Designing an antibody against stage V sporulation protein S

A leucine sits in a loop just past a helix, flanked by a histidine and a glutamine, in stage V sporulation protein S from Chloroflexota. This protein, possibly one domain of it, is our target, and the binder is an antibody Fv. Every structure and binding effect described here is a computational prediction, not a measurement.

Target: MDVIRVASQSDAHALAGAIAAAIRAHLQAEVQAVGPMAVNQASKAIIIAQDCLARDNLRIYCIPRFQQIEIDKEARTAIGFEVAFVEISDENRPNPNGSTP

Starting design: VH: EVQLVESGGGLVQPGGSLRLSCATSGFTFSNYTMSWVRQPPGKALEWLGFIGSKGLEGTTEYSASVKGRFSISRDNSQSILYLQMNTLRAEDSATYYCARFRNTYRAFDYWGQGTSVTVSS VL: DIVMTQSPSSLAVSAGEKVTMSCKSSQSIYTSLLIHDMLAWYQQKPGQSPKLLIYWASNRYSGVPDRFTGSGSGTDFTLTINGVQAEDLAVYYCKQHRSGFTFGGGTKLELK

A model of the two together, with the target as the first chain:
Amino acid sequence: MDVIRVASQSDAHALAGAIAAAIRAHLQAEVQAVGPMAVNQASKAIIIAQDCLARDNLRIYCIPRFQQIEIDKEARTAIGFEVAFVEISDENRPNPNGSTP
Amino acid sequence: EVQLVESGGGLVQPGGSLRLSCATSGFTFSNYTMSWVRQPPGKALEWLGFIGSKGLEGTTEYSASVKGRFSISRDNSQSILYLQMNTLRAEDSATYYCARFRNTYRAFDYWGQGTSVTVSS
Amino acid sequence: DIVMTQSPSSLAVSAGEKVTMSCKSSQSIYTSLLIHDMLAWYQQKPGQSPKLLIYWASNRYSGVPDRFTGSGSGTDFTLTINGVQAEDLAVYYCKQHRSGFTFGGGTKLELK
Repeated sequence: MDVIRVASQSDAHALAGAIAAAIRAHLQAEVQAVGPMAVNQASKAIIIAQDCLARDNLRIYCIPRFQQIEIDKEARTAIGFEVAFVEISDENRPNPNGSTP
Repeated sequence: EVQLVESGGGLVQPGGSLRLSCATSGFTFSNYTMSWVRQPPGKALEWLGFIGSKGLEGTTEYSASVKGRFSISRDNSQSILYLQMNTLRAEDSATYYCARFRNTYRAFDYWGQGTSVTVSS
Repeated sequence: DIVMTQSPSSLAVSAGEKVTMSCKSSQSIYTSLLIHDMLAWYQQKPGQSPKLLIYWASNRYSGVPDRFTGSGSGTDFTLTINGVQAEDLAVYYCKQHRSGFTFGGGTKLELK
């Protein structure tokens, strides 16, 4: 599964397409952004992807975390987003910390 | 009640083809990613592939062991999952299960009873 | 590409005993972004299809008795049954979903 690395000038609509394609192919997506402008574009892309996928009864979600990565052989701190989805219904809502569904 | 019922198994010669069906009920089939898993007699489970929900545009992925020989499809109007198996080999002899994927759990929460496929001459 | 190795291949215990079985992955199946290991456990009783037991390495699926406990992280995972009952006689499979889907070879639980 490939990581989608976001640059400050990345187009949010193109990123949203890449996120949706990754979810279709791998049932999840990994998105990484370094710096505040790249994080802004990643966040916008996730929102756009949600709008596209919601029409087909999918709701995406993510948990942002700090992540140490290597770019050009240098350690960098990125914000990572693991993007997943749930099937829309009350019985399908995620329960990450609670009792069994 | 969620139900998955496989059918279409049987005896087939090496090099032959077979199409399995999985009739589903008790849930909105088109909303779910579905998968095929097989189990040779007395051996471990082996995942074969998935087909995405309508929202995932029915994208398929296959294990390396069957890619190019097996094809997964679905009929959302009839709520049926299919497995087309071509160029069958003796090592394809197994019980074949369909299973519903729940991304909430990243797991298969409902399985059918299985249908048996025997490949021998 | 990720190989899942289960041990032992079988074990026999007396009713009421505590059992522990191992599942090891060839590489980490932890996703730091969701703080979960991408591991599930399935129970397959004789003559039956598999049933989901544990998801996210340690979360019990609906209806699973609390005697079943999943633990571990990264590459080393454990299923524990605290007080084995006759109905627990089955083969137990772990499965990863970090990269594709791969099952382990299974651990068969028998009563002495």

Numbering is sequential along each chain, and antibody residues are marked VH or VL. Each candidate is built from and compared with the reference, the best design so far. At first that is the starting design, which cannot be placed reliably on the target.

What happens with VH Y32K/S53R/R106P, one replacement in each heavy-chain CDR? The set is predicted to be deleterious. It adds two positive side chains, removes another and introduces a backbone-restricting proline. Neither design has a dependable position on the target, so contacts cannot explain the loss.

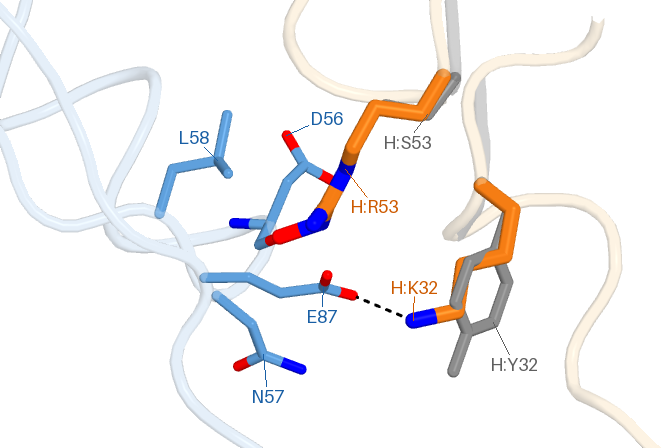
VH Y32K/S53R near target D56, N57, L58 and E87, with old side chains gray, new ones orange and target residues blue. Each close-up shows one of several predicted models, with close polar atoms joined by dashes; the text goes by what most predictions agree on, which may be fewer bonds.

How does VL T31N, in CDR-L1, fare alone? It gives a predicted loss. A small hydroxyl side chain becomes an amide, but the binding mode remains uncertain and no interaction can be blamed.

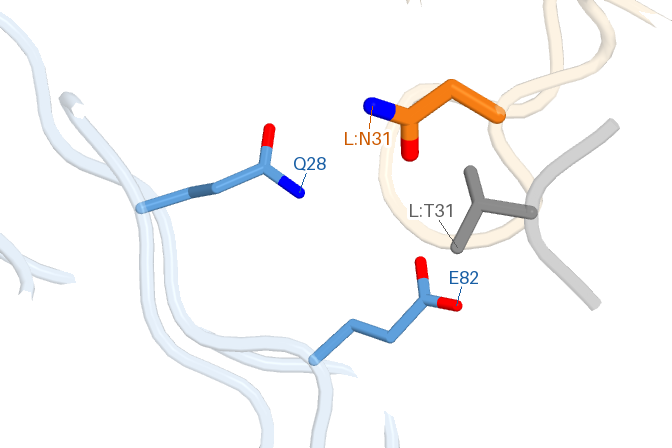
VL T31N with target Q28 and E82.

What about VH R102K/N103F with VL L33Q? These too are predicted to be deleterious. CDR-H3 keeps its charge and gains a ring, while CDR-L1 becomes more polar. There is still no trustworthy complex to interpret.

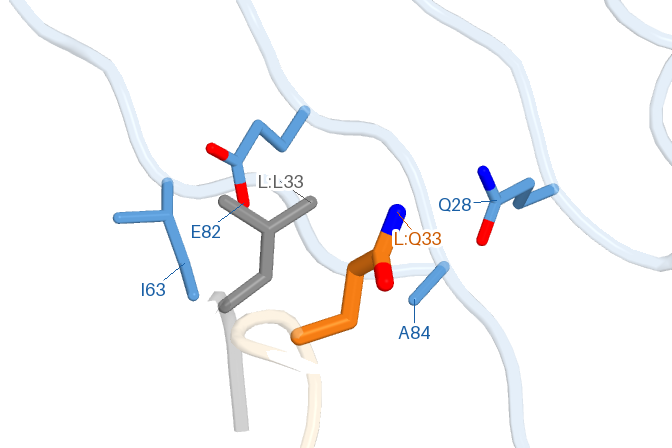
VL L33Q with target Q28, I63, E82 and A84.

What follows from VH N31L/N103G? The pair brings a large predicted gain and becomes the reference. The antibody now has a well-defined place: VH L31 in CDR-H1 lies against target N57 and S89, and the backbone of VH G103 in CDR-H3 hydrogen bonds to target E87. Leucine offers a nonpolar surface, and glycine may let its loop approach closely, though their contributions cannot be separated.

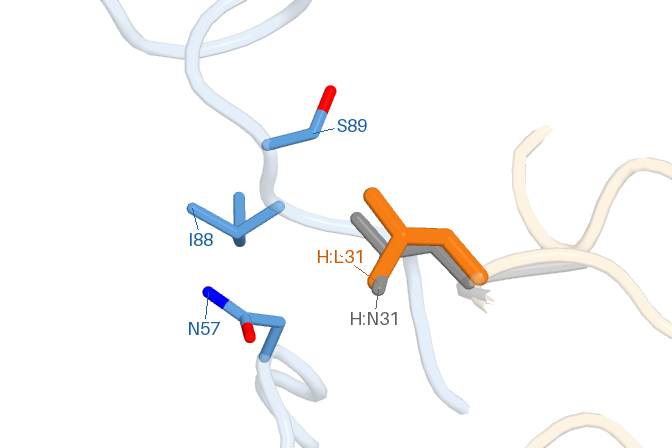
VH N31L with target N57, I88 and S89.

How do tryptophans in both CDR3 loops, VH R106W and VL R98W, compare? The predicted loss is large, and the placement becomes uncertain again. In the reference, VH R106 hydrogen bonds to target Q28. VL R98 bonds to Q28 through its backbone and forms salt bridges with target E30 and E82, despite lying near the positive target R65. Bulky neutral rings cannot make those bridges and may also crowd the site.

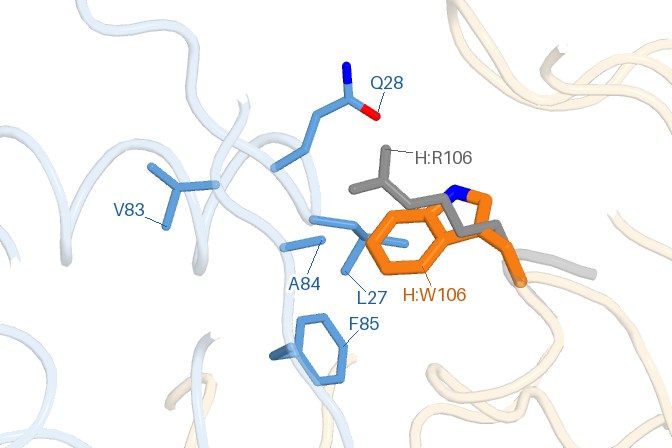
VH R106W with target L27, Q28, A84 and F85.

What is the effect of VH L31M/T59S with VL R98N? It is predicted to be deleterious. VH M31 touches the same residues as the leucine, and VH S59 stays against target R24, adding a hydrogen bond to its backbone. VL N98 keeps the backbone bond to target Q28 and escapes the like charge, but gives up both salt bridges. That is a plausible cause, although VH Y32 also loses a hydrogen bond to target N92.

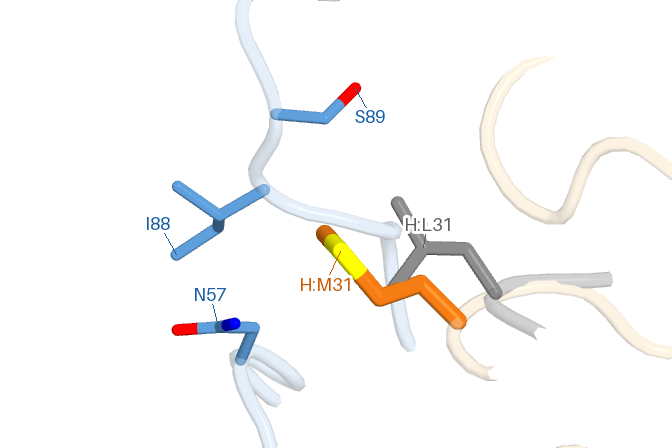
VH L31M with target N57, I88 and S89.

What if two aromatic residues change, in VH Y32N/F101L? A large predicted loss follows, with no reliable binding mode. In the reference, VH Y32 rests on target E87 and bonds to target N92, while VH F101 covers target L27, the loop leucine, and target F85. Smaller side chains probably fill these spaces less well, but either replacement could be responsible.

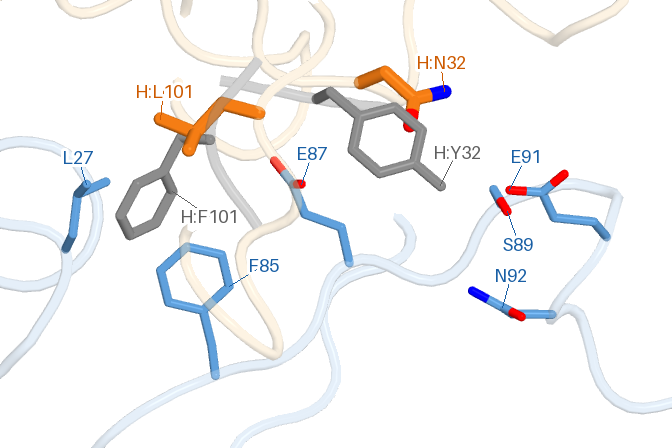
VH Y32N/F101L with target L27, F85, E87 and N92.

Where does VH F27Y/F50L/E57D lead? Though each replacement is chemically modest, the set is predicted to be strongly deleterious, and the complex becomes uncertain. VH F27 only grazed target E91. The other two sit in CDR-H2, where VH F50 lay against target L27 and VH E57 formed a salt bridge with target R24. Losing the ring beside L27 is one possible explanation.

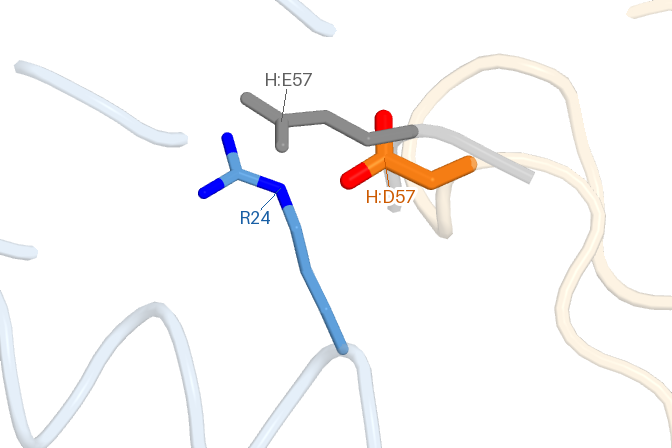
VH E57D with target R24.

How does VH E57G fare with VL T31N/D37R? This candidate is predicted to be beneficial, and all three replacements enter the reference. VH G57 gives up the salt bridge to target R24, while VH T59 gains a bond to that residue's backbone. VL position 31 trades contact with target E82 for a hydrogen bond to target E30. VL R37 reaches target I63 and E82, where the aspartate had no steady partner, and VH R106 now forms a salt bridge with E82.

Swapping a negative charge for a positive one near E82 plausibly helps, enough for the set to absorb lost contacts with target A25, Q28 and N92. VL T31N was a predicted loss in the starting design, so it may depend on context or simply be carried by its companions.

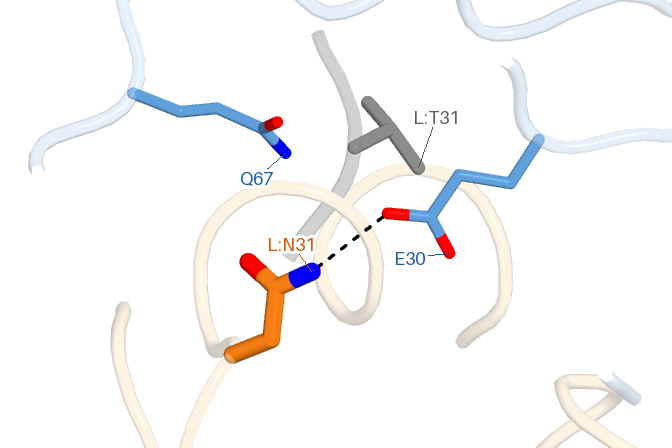
VL T31N with target E30 and Q67.

What do VH Y110G and VL L33K do together? They produce a large predicted loss. VL L33 lay against target R65, whereas the lysine, which R65 might repel, only brushes target D56 and L58. The antibody shifts, and the salt bridges from VH R102 to target E87 and VH R106 to target E82 disappear. VH position 110 has no steady target contact in either design, so any effect there is presumably through the support of CDR-H3.

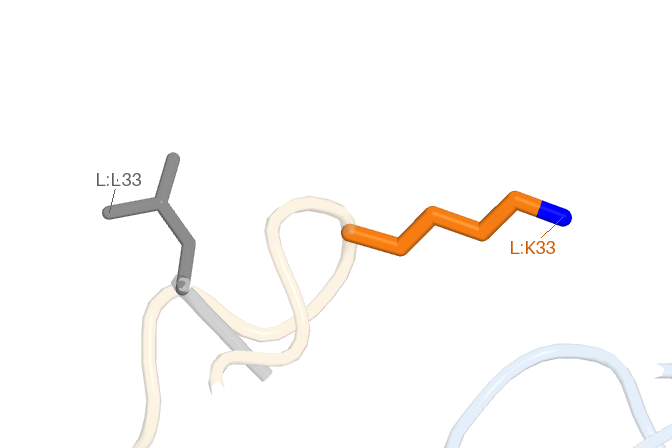
VH Y110G is not the focus of this close-up of VL L33K, which has no target residue near enough to draw.

What comes of VH G103N with VL H97M/R98Y? The combination is predicted to be strongly deleterious. VH N103 contacts target F85 in place of the glycine's backbone bond to target E87. VL M97 still touches target L27, but both VL positions lose their backbone bonds to target Q28. VL Y98 lies against target M1, and the salt bridge to target E30 is gone. The F101 residues of VH and VL also lose contact with target F85 and L27, respectively. The new contacts apparently do not compensate.

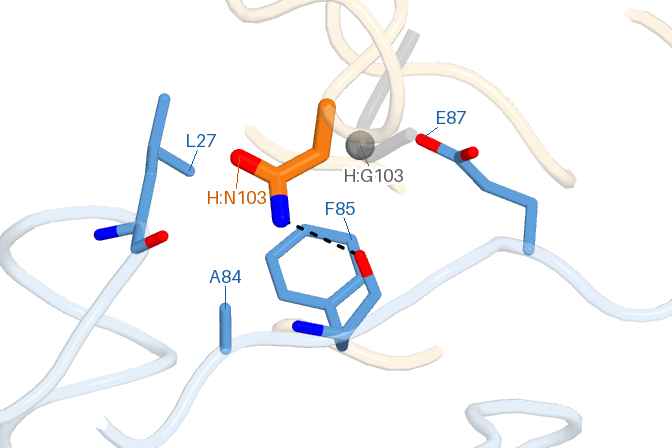
VH G103N with target L27, A84, F85 and E87.

How does the design respond to VH F50I with VL S99R/F101L? The result is a large predicted loss. VH I50 still reaches target L27, but VL L101 no longer does. VL R99 finds no steady partner where serine grazed target M1, and VH R106 trades its E82 salt bridge for a bond to the backbone of L27. Removing two rings probably leaves that leucine less well enclosed.

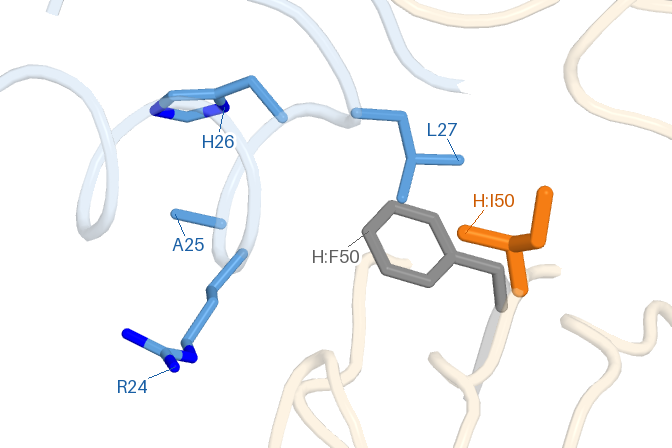
VH F50I with target R24, A25, H26 and L27.

And VH F50D by itself? It is predicted to be strongly deleterious, leaving the antibody without a dependable placement. Here the effect belongs to one position. The phenylalanine lay against target L27, and a short, charged aspartate probably both removes that hydrophobic contact and is costly to bury.

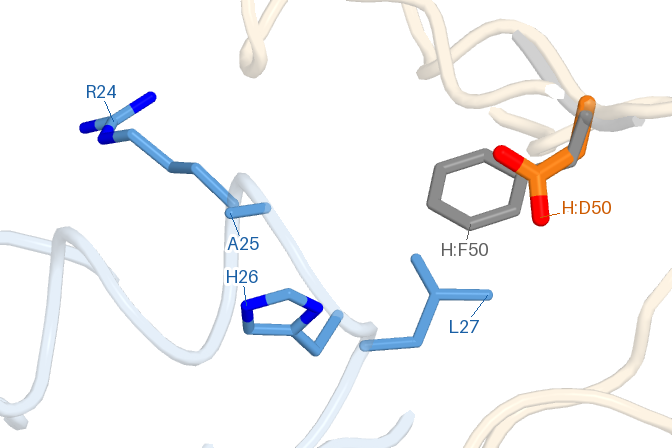
VH F50D with target R24, A25, H26 and L27.

What does VH L31I/T33A/R102Y change? It carries a large predicted loss. VH I31 keeps target S89 but exchanges target N57 for E87, and VH A33 still touches target L27. VH Y102 only skims E87, where the arginine made a salt bridge. The missing charge pair is a likely contributor, though it is not tested alone.

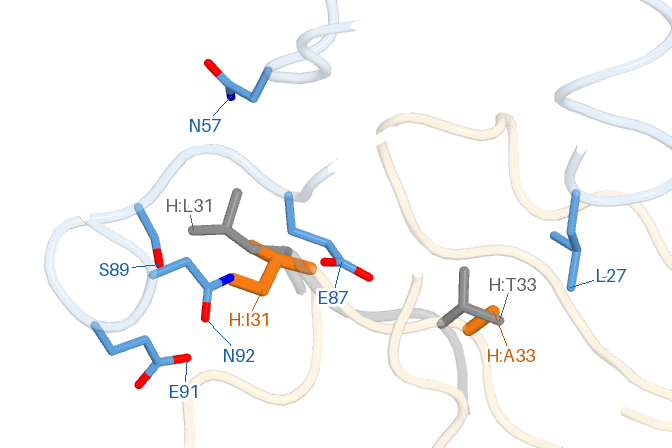
VH L31I/T33A with target L27, N57, E87 and S89.

What happens with the single replacement VH R106N? It is predicted to be beneficial and is carried into the reference. The arginine's salt bridge to target E82 goes, the asparagine only lightly touches target Q28, and VL L33 leaves target R65. However, VL R37 gains a hydrogen bond to Q28 and contact with target Y61. Two arginines near E82 may have been crowding each other, so that a small neutral residue lets the remaining one settle. A salt bridge's value seems to depend on its neighbors.

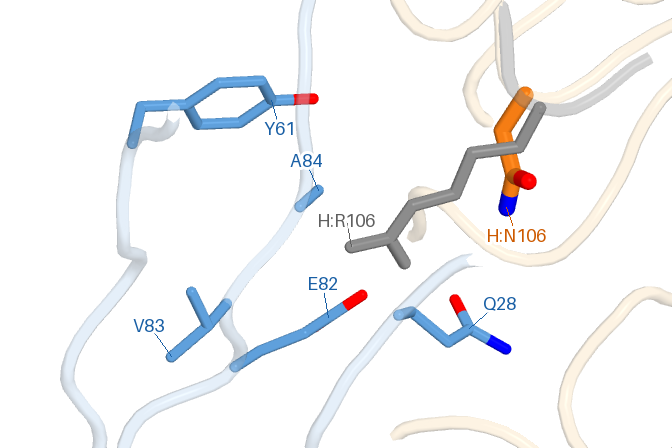
VH R106N with target Q28, Y61, E82 and A84.

How do VH G55K and VL S99L compare? Together they give a large predicted loss. VL position 99 has only slight contact with target M1 either way. VH K55 reaches target D56 and N57 but lacks the glycine's backbone bond to target R24. Meanwhile VH L31 loses N57 and VL R37 loses its bond to target Q28, although VL H97 gains one to the backbone of target H26. This part of CDR-H2 may need glycine's flexibility and small size.

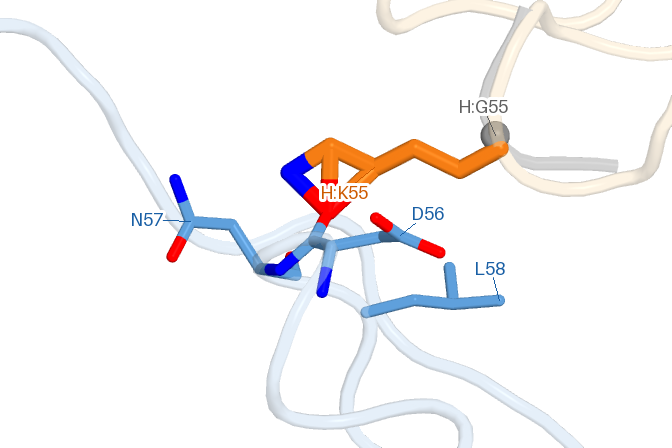
VH G55K with target D56, N57 and L58.

What about VH G103H with VL N31K/H97L? The set is predicted to be strongly deleterious. VH H103 keeps the backbone bond to target E87 and adds contact with target L27 and F85, while VL K31 makes a backbone bond to target R65, which the asparagine only grazed. But VL L97 loses the histidine's hold on L27 and Q28, the antibody shifts, and VH T33 and F101 also leave L27. The new histidine may be displacing better partners.

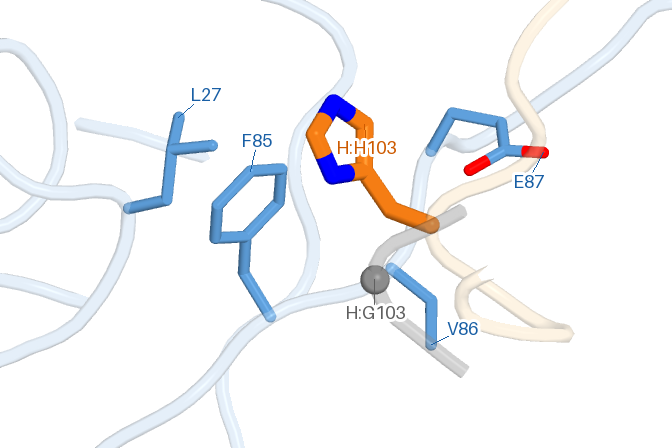
VH G103H with target L27, F85, V86 and E87.

What results from VH L31F/F50I with VL M38Q? The predicted loss is large. VH F31 keeps target S89 but loses N57, and VH I50 keeps target L27 but loses H26. VL Q38 bonds to target E82 instead of lying against Q28, and VH T59 no longer rests against target R24. One new hydrogen bond seems a poor exchange for this much close contact.

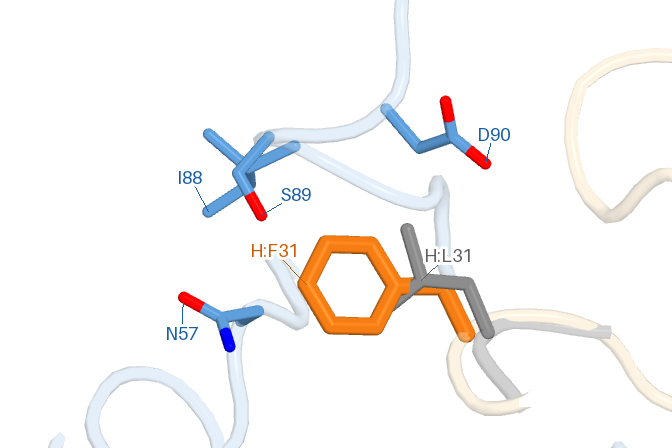
VH L31F with target N57, I88, S89 and D90.

The best design overall carries VH N31L/E57G/N103G/R106N and VL T31N/D37R. It shows a large predicted gain over the start, and its interface is modelled with confidence.

Final design: VH: EVQLVESGGGLVQPGGSLRLSCATSGFTFSLYTMSWVRQPPGKALEWLGFIGSKGLGGTTEYSASVKGRFSISRDNSQSILYLQMNTLRAEDSATYYCARFRGTYNAFDYWGQGTSVTVSS VL: DIVMTQSPSSLAVSAGEKVTMSCKSSQSIYNSLLIHRMLAWYQQKPGQSPKLLIYWASNRYSGVPDRFTGSGSGTDFTLTINGVQAEDLAVYYCKQHRSGFTFGGGTKLELK

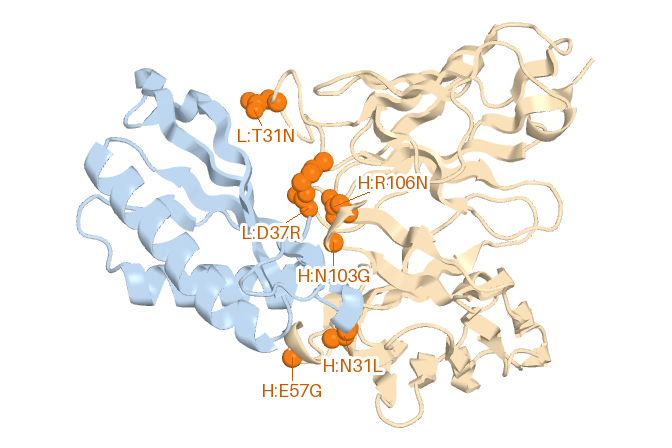
The final complex, with the target pale blue, the binder pale orange and side chains that differ from the start as orange spheres.

So what does this target want? The predictions favor enclosing target L27 with VH T33, F50 and F101 and VL H97 and F101. Every candidate that removed one of those rings fared worse, though only VH F50 was tested alone. Nearby, they favor nonpolar surfaces: VH L56 against target I23, R24, L58 and F85, VH L31 against target N57 and S89, VL M38 against target Q28, and VL W56 against target Y61 and I63.

They also favor one arginine for each of three glutamates: VH R102 for target E87, VL R98 for target E30, and VL R37, which makes a salt bridge in the final design, for target E82. Glycine appears to suit VH 55 and 103, whose backbones bond to target R24 and E87, and a small neutral residue is preferred over arginine at VH 106. The predictions argue against an aspartate at VH 50, larger side chains at those two glycines, and trading established contacts around target L27 and Q28 for new ones elsewhere.